Side-chain variants of an antibody Fv against Sm protein F

The site on eukaryotic Sm protein F poses a mixed chemical problem. It is built mostly from strands, where aromatic and aliphatic side chains lie among charged groups and exposed backbone, so a binder must cover nonpolar surface while giving partners to the polar groups it buries. None of the binders described here has been made or tested, and all structures and binding effects are computed.

Target sequence: MSIPVNPKPFLNNLTGKTVVVKLKWGMEYKGFLVSVDSYMNLQLANTEEYIDGQFTGSLGEILIRCNNVLYLRGVPEDEEIEDAERD

Starting Fv: VH: QVQLVQSGAEVKKPGASVKVSCKGSGYSLTKQAIHWVRQAPGQRLEWIGEIRPFIDLIRYNQKFKGRVTLTVDISASTAYMELSSLRSEDTAVYYCARYLGKEPYFDIWGQGTLVTVSS VL: DVVMTQSPLSLPVTPGEPASISCRSSQSLLHINGKNYLNWYLQKPGQSPQLLIYGASNRFSGVPDRFSGSGSGTDFTLKISRVEAEDVGVYYCMQAFDVPYTFGQGTKVEIK

Predicted starting complex, target first:
């Protein structure tokens, strides 16, 4: 989820990780955050599109203009792994 | 009631460019993508690319990257495909098609635009 | 790119008889969500393509129930239970899983 105060350190921490980008228009893009430019535009790789939670296709590399972004978040690598049972 | 109406047939020489228009009627461009597909005589359909103007997303089949430009004039409800450096193998019928987003298919197609490239 | 292979490429049929068209993809079109991203289109002579089947087996609105699709993963089939004269044209399968989207070679169905 984007924080408006100073987004660059947050975005830099997500570079090289899988993120979900929610657009103001309702669609979501899950992909590898390759880079963030000086205008906060997001370059994603291996990008999947989701609309209403439903996969609608693999788009490969895309550029998401910052003005379309509602928020973004990292996807924890072990979010769906049951680590609680080990520790 | 929703229609995609394309510009008319074109005859071009090798090395020229062609710009095909695709006008939507009864149709909003804000949430939908326009795709371009071509079909050379007697050949299979070939995807060229897509444009999603509401999010400024443009994607090209790598085969055409560098020669194709997709644009949209939202106020005119018109999408454009420009193909440059034409070759004889670019002779084809060019279609625009609407992509429904949530369901990954083309539900509405333009009538097609024949582009003939000949010396 | 995902390669789509159709057979047969030419299918002459007698009206009232069944027809069957095979489509194979070079990679699985089955997503972990359980859906197959495979569509069938018909291009009648002189017309633009029209959607028949999406998601391997779902008939698009207005498509007669003599058309049915089946299969999963890499192997898919379109069947016409009783071919009518209006069914002539070229049938294409298309994968909608991964860009670039790709089509099969087409199967020309004609009345013999």
């Amino acid at each position: 989820m984007s924080i408006p105060v100073n987004p660059k350190p947050f975005l830099n921490n997500l570079t090289g990780k899988t993120v979900v980008v929610k657009l103001k228009w309702g669609m979501e893009y899950k992909g590898f955050l390759v880079s963030v430019d000086s205008y906060m535009n997001l370059q994603l790789a291996n990008t999947e599109e989701y609309i209403d939670g439903q996969f609608t296709g693999s788009l490969g590399e895309i550029l998401i203009r910052c003005n379309n972004v509602l928020y973004l978040r990292g996807v924890p690598e072990d979010e769906e792994i049951e680590d609680a049972e080990r520790d | 009631q929703v229609q995609l109406v394309q510009s008319g047939a074109e005859v071009k020489k090798p090395g020229a460019s062609v710009k095909v228009s695709c006008k939507g009627s009864g149709y909003s461009l804000t949430k939908q993508a326009i795709h371009w597909v071509r079909q050379a005589p007697g050949q299979r359909l070939e995807w060229i690319g897509e444009i999603r103007p509401f999010i400024d997303l443009i994607r090209y089949n790598q085969k055409f990257k560098g020669r194709v430009t997709l644009t949209v004039d939202i106020s005119a409800s018109t999408a454009y495909m420009e193909l440059s450096s034409l070759r004889s193998e670019d002779t084809a019928v060019y279609y625009c098609a609407r992509y429904l987003g949530k369901e990954p298919y083309f539900d509405i197609w333009g009538q097609g635009t024949l582009v003939t490239v000949s010396s | 790119d995902v390669v789509m292979t159709q057979s047969p490429l030419s299918l002459p049929v007698t009206p009232g008889e069944p027809a069957s068209i095979s489509c194979r993809s070079s990679q699985s079109l089955l997503h972990i969500n359980g859906k197959n991203y495979l569509n069938w289109y018909l291009q009648k002579p002189g017309q633009s393509p029209q959607l028949l089947i999406y998601g391997a087996s779902n008939r698009f609105s207005g498509v007669p129930d003599r058309f049915s699709g089946s299969g999963s993963g890499t192997d898919f089939t379109l069947k016409i239970s009783r071919v009518e004269a209006e069914d002539v044209g070229v049938y294409y399968c298309m994968q909608a899983f991964d860009v670039p989207y790709t089509f099969g070679q087409g199967t020309k169905v004609e009345i013999k």

Numbering is sequential along each chain, and heavy and light denote the binder's chains. In the starting model, heavy CDR-H2 meets target Glu49 and a nonpolar patch that includes Leu23, Trp25 and Ile62. Heavy CDR-H3 and light CDR-L1 and CDR-L3 follow the target from Ile51 to Leu59. This design is the first lead.

Round 1 introduces light Asp98→Tyr, and relative to the starting design, predicted binding improves. The aspartate in CDR-L3 only grazes target Ser58, whereas the tyrosine rests against it. Heavy Ile55 also shifts from target Tyr29 to Met27. The ring's added surface may contribute, and the variant becomes the current lead.

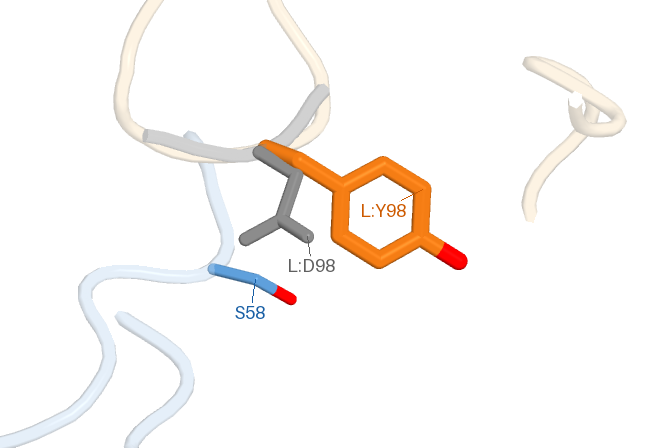
Light Asp98→Tyr beside target Ser58, with the old side chain gray, the new one orange and the target blue. Only one of the repeated predictions is pictured each time, with dashes for its possible hydrogen bonds; the text goes by what most predictions agree on, which may be fewer bonds.

In round 2, the prediction for heavy Pro104→Val is, in a word, worse. Valine at this CDR-H3 position sits against target Thr56, which proline hardly reaches. The closer contact does not explain the decline, and the lead keeps proline.

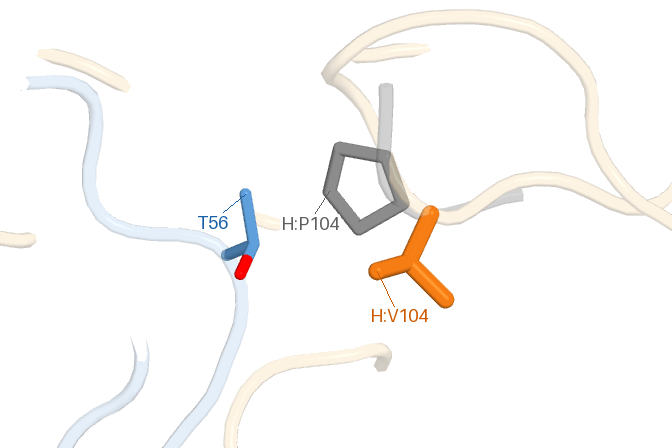
Heavy Pro104→Val beside target Thr56.

Taken alone, heavy Leu57→Ile in round 3 is expected to bind less tightly than the current lead. This CDR-H2 residue trades target Ile62 for Tyr29, and light Tyr98 loses its packing against target Ser58. The two side chains are isomers, so branching nearer the backbone probably gives a poorer fit to target Ile62. Leucine stays.

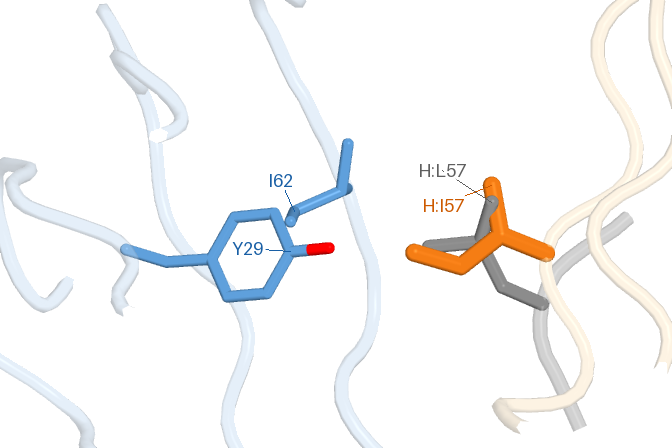
Heavy Leu57→Ile with target Tyr29 and Ile62.

Round 4 introduces light Val99→Ser, and relative to the current lead, predicted binding improves greatly. Both residues lie against target Leu59 and form a main-chain hydrogen bond with target Ser58. Elsewhere, light Tyr37 gains contact with target Thr56, while light Tyr98 eases away from target Ser58. A smaller, unbranched residue may let CDR-L3 settle more comfortably along the strand, although the contacts alone do not account for so large a gain. The lead now carries light Tyr98 and Ser99.

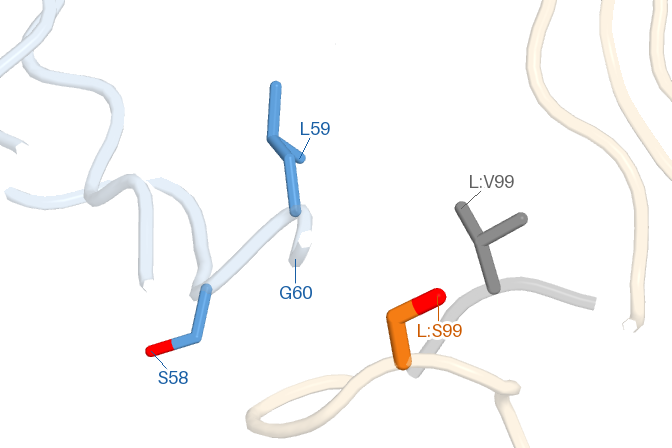
Light Val99→Ser with target Ser58, Leu59 and Gly60.

For round 5, heavy Arg52→Leu + heavy Leu57→Val + light Ser99→Ala, the computed verdict is much worse. In the lead, these positions supply a salt bridge to target Glu49, packing against target Ile62 and Leu59, and a backbone bond to target Ser58. The variant cannot be placed reliably on the target, so its contacts are unknown and no single mutation can be blamed. It is set aside.

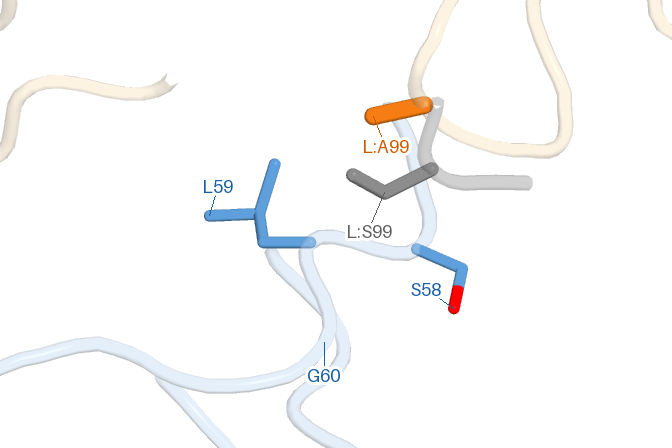
Light Ser99→Ala with target Ser58, Leu59 and Gly60.

On its own, light His31→Tyr in round 6 is predicted to hold the target less tightly than the current lead. Tyrosine preserves this CDR-L1 residue's contact with target Phe55 and adds a hydrogen bond to target Tyr50. The extra bond leaves the decline unexplained, though the larger ring may be harder to accommodate. Histidine is retained.

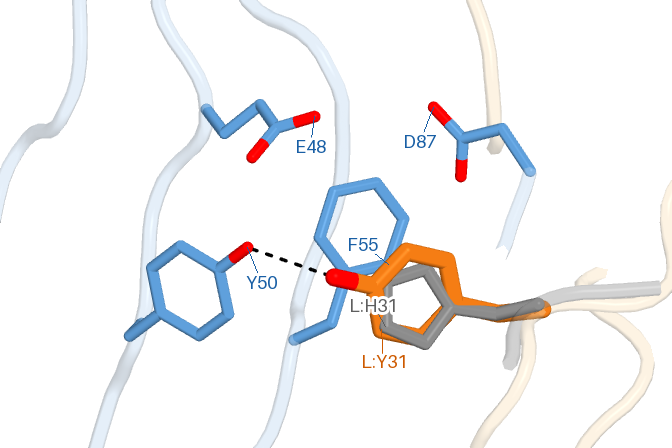
Light His31→Tyr with target Glu48, Tyr50, Phe55 and Asp87.

Round 7 introduces light Phe97→Asn, and against the current lead, modelled binding deteriorates sharply. The CDR-L3 phenylalanine lies against target Phe55 and pairs its backbone with that of target Ser58. Asparagine keeps a hydrogen bond to that serine but gives up the aromatic contact. Light Ser99 also loses its backbone bond to target Ser58, light Tyr37 leaves target Thr56, and heavy Arg59 leaves target Ile62. The ring, which stays in the lead, appears both to bury nonpolar surface and to steady the surrounding interface.

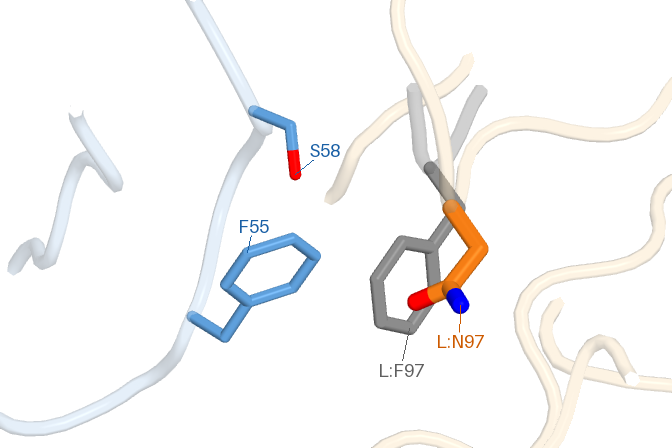
Light Phe97→Asn with target Phe55 and Ser58.

In round 8, one word sums up the predicted effect of light Lys35→Asn: neutral. The CDR-L1 lysine forms a hydrogen bond to target Gln54, which the shorter asparagine only brushes. That bond seems to be worth little, perhaps because water can replace it. The lead is unchanged.

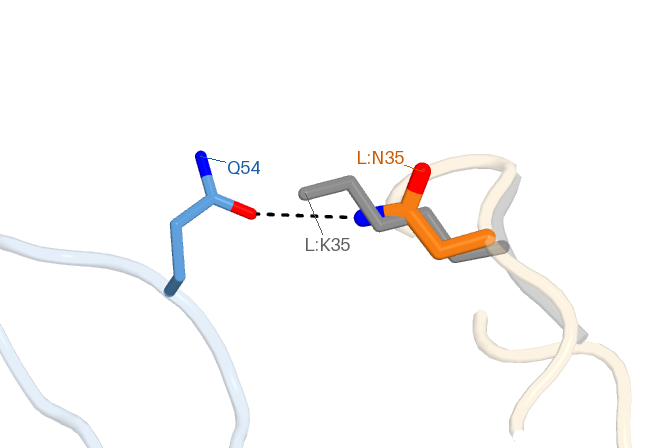
Light Lys35→Asn beside target Gln54.

Taken as a set, heavy Leu57→Ile + heavy Pro104→Met + light His31→Phe in round 9 is expected to bind less tightly than the current lead. Heavy Met104 reaches target Thr56, light Phe31 meets target Tyr50 as well as Phe55, and heavy Lys102 gains a backbone hydrogen bond to target Gln54. Heavy Ile57, however, keeps only glancing contact with target Ile62. This echoes round 3, but the three effects cannot be separated, and none of the mutations is kept.

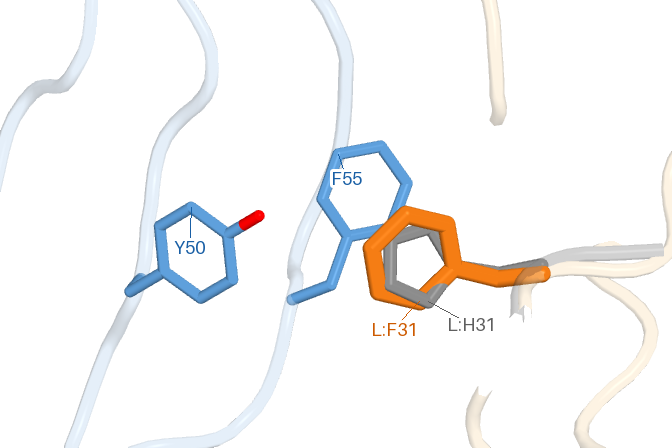
Light His31→Phe with target Tyr50 and Phe55.

Round 10 introduces heavy Arg52→Ala, and relative to the current lead, predicted binding falls steeply. Arginine forms a salt bridge with target Glu49, whereas alanine has no stable contact with the target. The rest of CDR-H2 rearranges: heavy Phe54 gains target Met27, heavy Ile55 shifts its packing from target Asn68 to Trp25, and heavy Asp56 bonds to target Asn68. Heavy Arg59 loses its bond to the backbone of target Leu59. The charge pair probably positions the loop as well as attracting the target, and arginine stays.

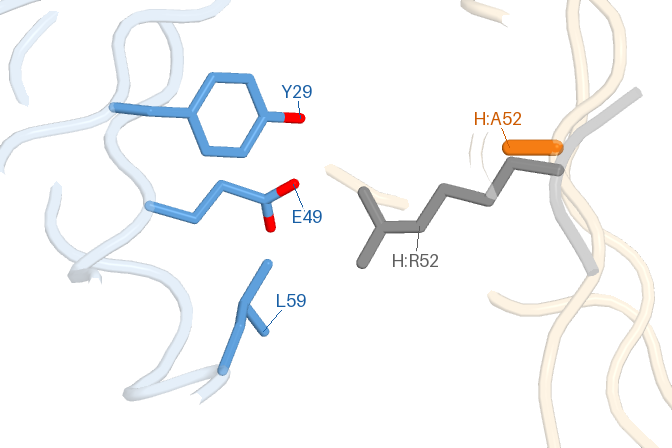
Heavy Arg52→Ala with target Tyr29, Glu49 and Leu59.

For round 11, light Tyr98→Asp, the computed verdict is neutral. Both tyrosine and the restored aspartate only skim target Ser58. The packing gained in round 1 lapses once light Ser99 is present, which may be why the ring no longer offers an advantage. The lead keeps tyrosine.

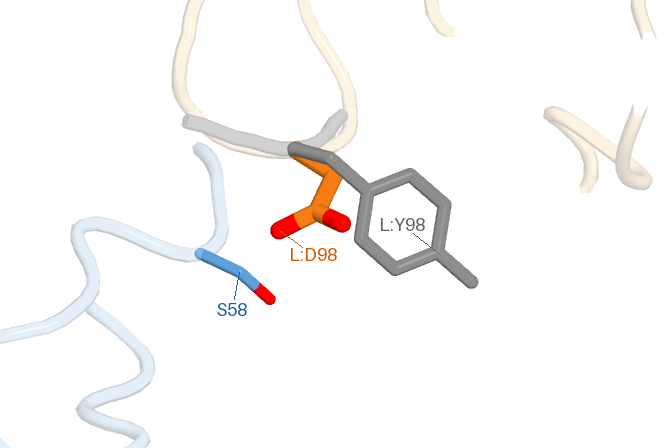
Light Tyr98→Asp beside target Ser58.

By itself, heavy Pro104→Val in round 12 is predicted to bind about as tightly as the current lead. Valine again makes closer contact with target Thr56 than proline does, but light Tyr37 loses its own contact there, so the two changes may cancel. The difference from round 2 suggests that the effect depends on the surrounding sequence. The lead is unchanged.

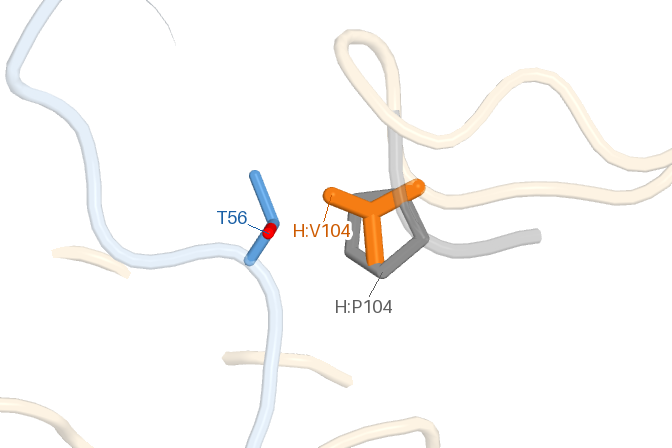
Heavy Pro104→Val with target Thr56.

Round 13 introduces heavy Pro104→Val + light Tyr98→Asp + light Tyr101→Leu, and against the current lead, modelled binding improves. Heavy Val104 takes over target Thr56 from light Tyr37, light position 98 stays marginal to target Ser58, and light Asn33 gains a hydrogen bond to target Gln54. Neither residue at light position 101, in CDR-L3, makes a lasting target contact. Since the first two mutations are individually neutral on this lead, the gain could be an indirect effect of the leucine or a property of the combination. All three are carried forward.

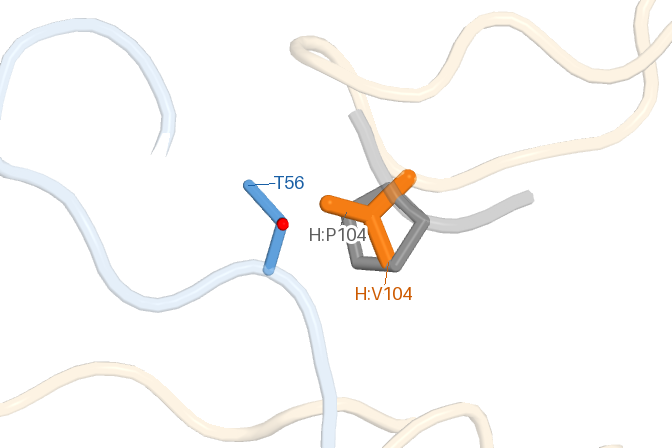
Heavy Pro104→Val next to target Thr56.

In round 14, the prediction for heavy Ile55→Tyr + heavy Arg59→Tyr + heavy Gly101→Thr is, in short, worse. Heavy Tyr55 keeps target Met27 and gains Trp25, but gives up target Leu23 and Asn68, including a backbone hydrogen bond to the latter. Heavy Tyr59 still covers target Leu59 and Ile62 but lacks arginine's bond to the target backbone. Heavy Thr101 leans on target Ile51, which glycine scarcely meets. Heavy Leu57 also loses target Ile62, and light Asn33 loses target Gln54. The lost interactions may outweigh the new packing, though no single cause is isolated, and the set is dropped.

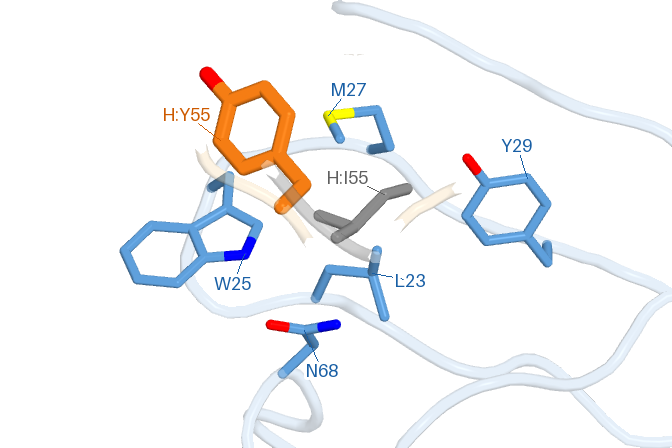
Heavy Ile55→Tyr with target Leu23, Trp25, Met27, Tyr29 and Asn68.

Taken alone, heavy Arg59→Trp in round 15 is expected to bind less tightly than the current lead. Tryptophan reproduces arginine's bond to the backbone of target Leu59 and its contacts with target Leu59 and Ile62. Heavy Ile55 gains target Trp25, but heavy Leu57 again parts from target Ile62, and light Asn33 from target Gln54. A rigid ring may disturb its neighbours where a flexible chain fits between them. Arginine is retained.

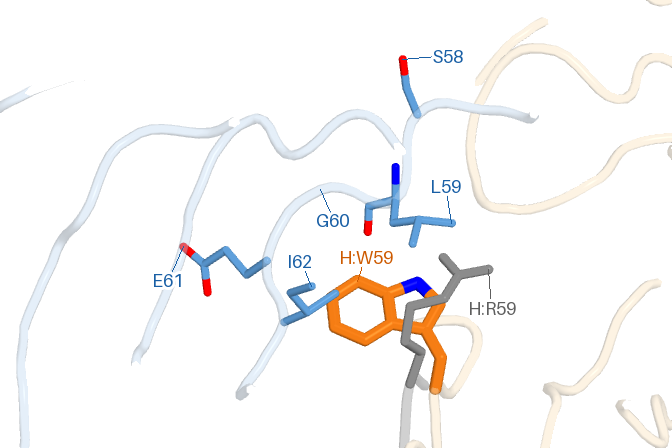
Heavy Arg59→Trp with target Ser58 through Ile62.

Round 16 introduces heavy Gly101→Asp, and relative to the current lead, predicted binding is essentially unchanged. The CDR-H3 glycine lies at the fringe of target Ile51 and Thr56, and aspartate adds only a faint approach to target Glu49. The position seems peripheral enough to tolerate a negative charge. The lead keeps glycine.

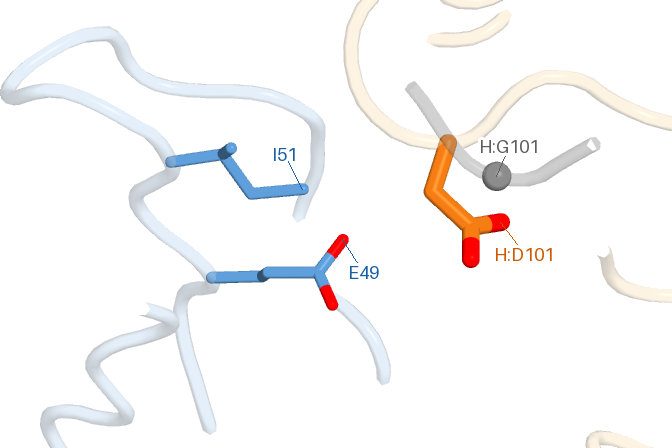
Heavy Gly101→Asp with target Glu49 and Ile51.

For round 17, heavy Leu57→Thr + light His31→Met + light Tyr37→Leu, the computed verdict is much worse. In the lead, heavy Leu57 covers target Ile62, both light-chain rings flank target Phe55, and light Tyr37 bonds to that residue's backbone. Leucine has no hydroxyl to supply this bond, and losing both rings plausibly loosens the fit. Modelling yields no dependable arrangement for the variant, however, so the cause remains uncertain. It is not adopted.

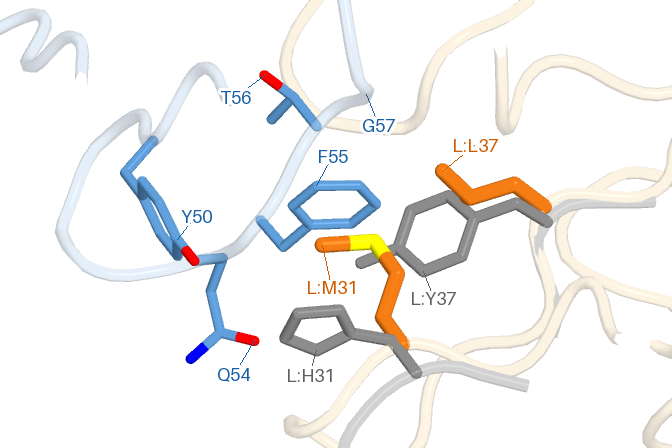
Light His31→Met + light Tyr37→Leu, laid onto the earlier design's pose, with target Tyr50 and Gln54 through Gly57.

The best design overall is the round 13 variant, which is predicted to bind far better than the start and has a confidently modelled interface. It differs from the start by heavy Pro104→Val + light Val99→Ser + light Tyr101→Leu, with light position 98 back at aspartate.

Final Fv: VH: QVQLVQSGAEVKKPGASVKVSCKGSGYSLTKQAIHWVRQAPGQRLEWIGEIRPFIDLIRYNQKFKGRVTLTVDISASTAYMELSSLRSEDTAVYYCARYLGKEVYFDIWGQGTLVTVSS VL: DVVMTQSPLSLPVTPGEPASISCRSSQSLLHINGKNYLNWYLQKPGQSPQLLIYGASNRFSGVPDRFSGSGSGTDFTLKISRVEAEDVGVYYCMQAFDSPLTFGQGTKVEIK

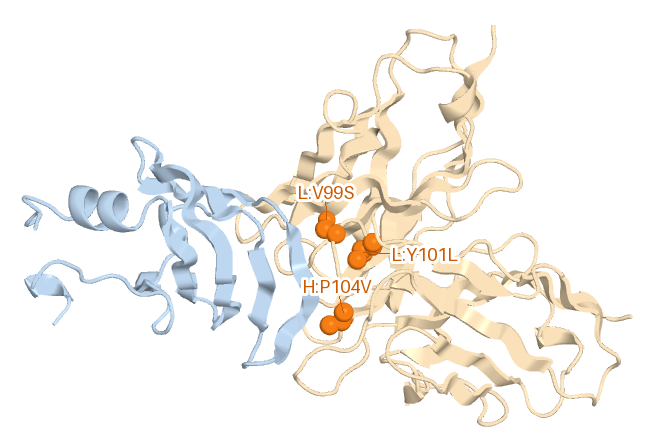
The whole final complex, with the target pale blue, the binder pale orange and the side chains that differ from the start as orange spheres.

On the heavy chain, the predictions favor arginine at position 52 to pair with target Glu49, leucine at 57 to reach target Ile62, and a flexible arginine at 59 to lie along target Leu59 and bond to its backbone. Heavy Phe54 and Ile55 cover the nonpolar patch around target Leu23, Trp25 and Met27, and heavy Lys102 pairs with target Asp52, although none of these three is varied alone.

On the light chain, they favor rings around target Phe55, supplied by Phe97, His31 and Tyr37, and a small serine at position 99, where the backbone pairs with target Ser58. Heavy Val104 and light Leu101 are supported only in combination with light Asp98. Light position 35 and heavy position 101 tolerate the single substitutions tried, as does light position 98 once light Ser99 is present.

The changes most clearly disfavored in the predictions are removing the charge at heavy position 52 and removing the ring at light position 97. Beta-branched residues at heavy position 57, aromatic residues at heavy position 59 and larger rings at light position 31 are also best avoided. At this site, an added contact does not by itself improve predicted binding, and preserving the salt bridge, the aromatic packing and the backbone pairing appears to matter more.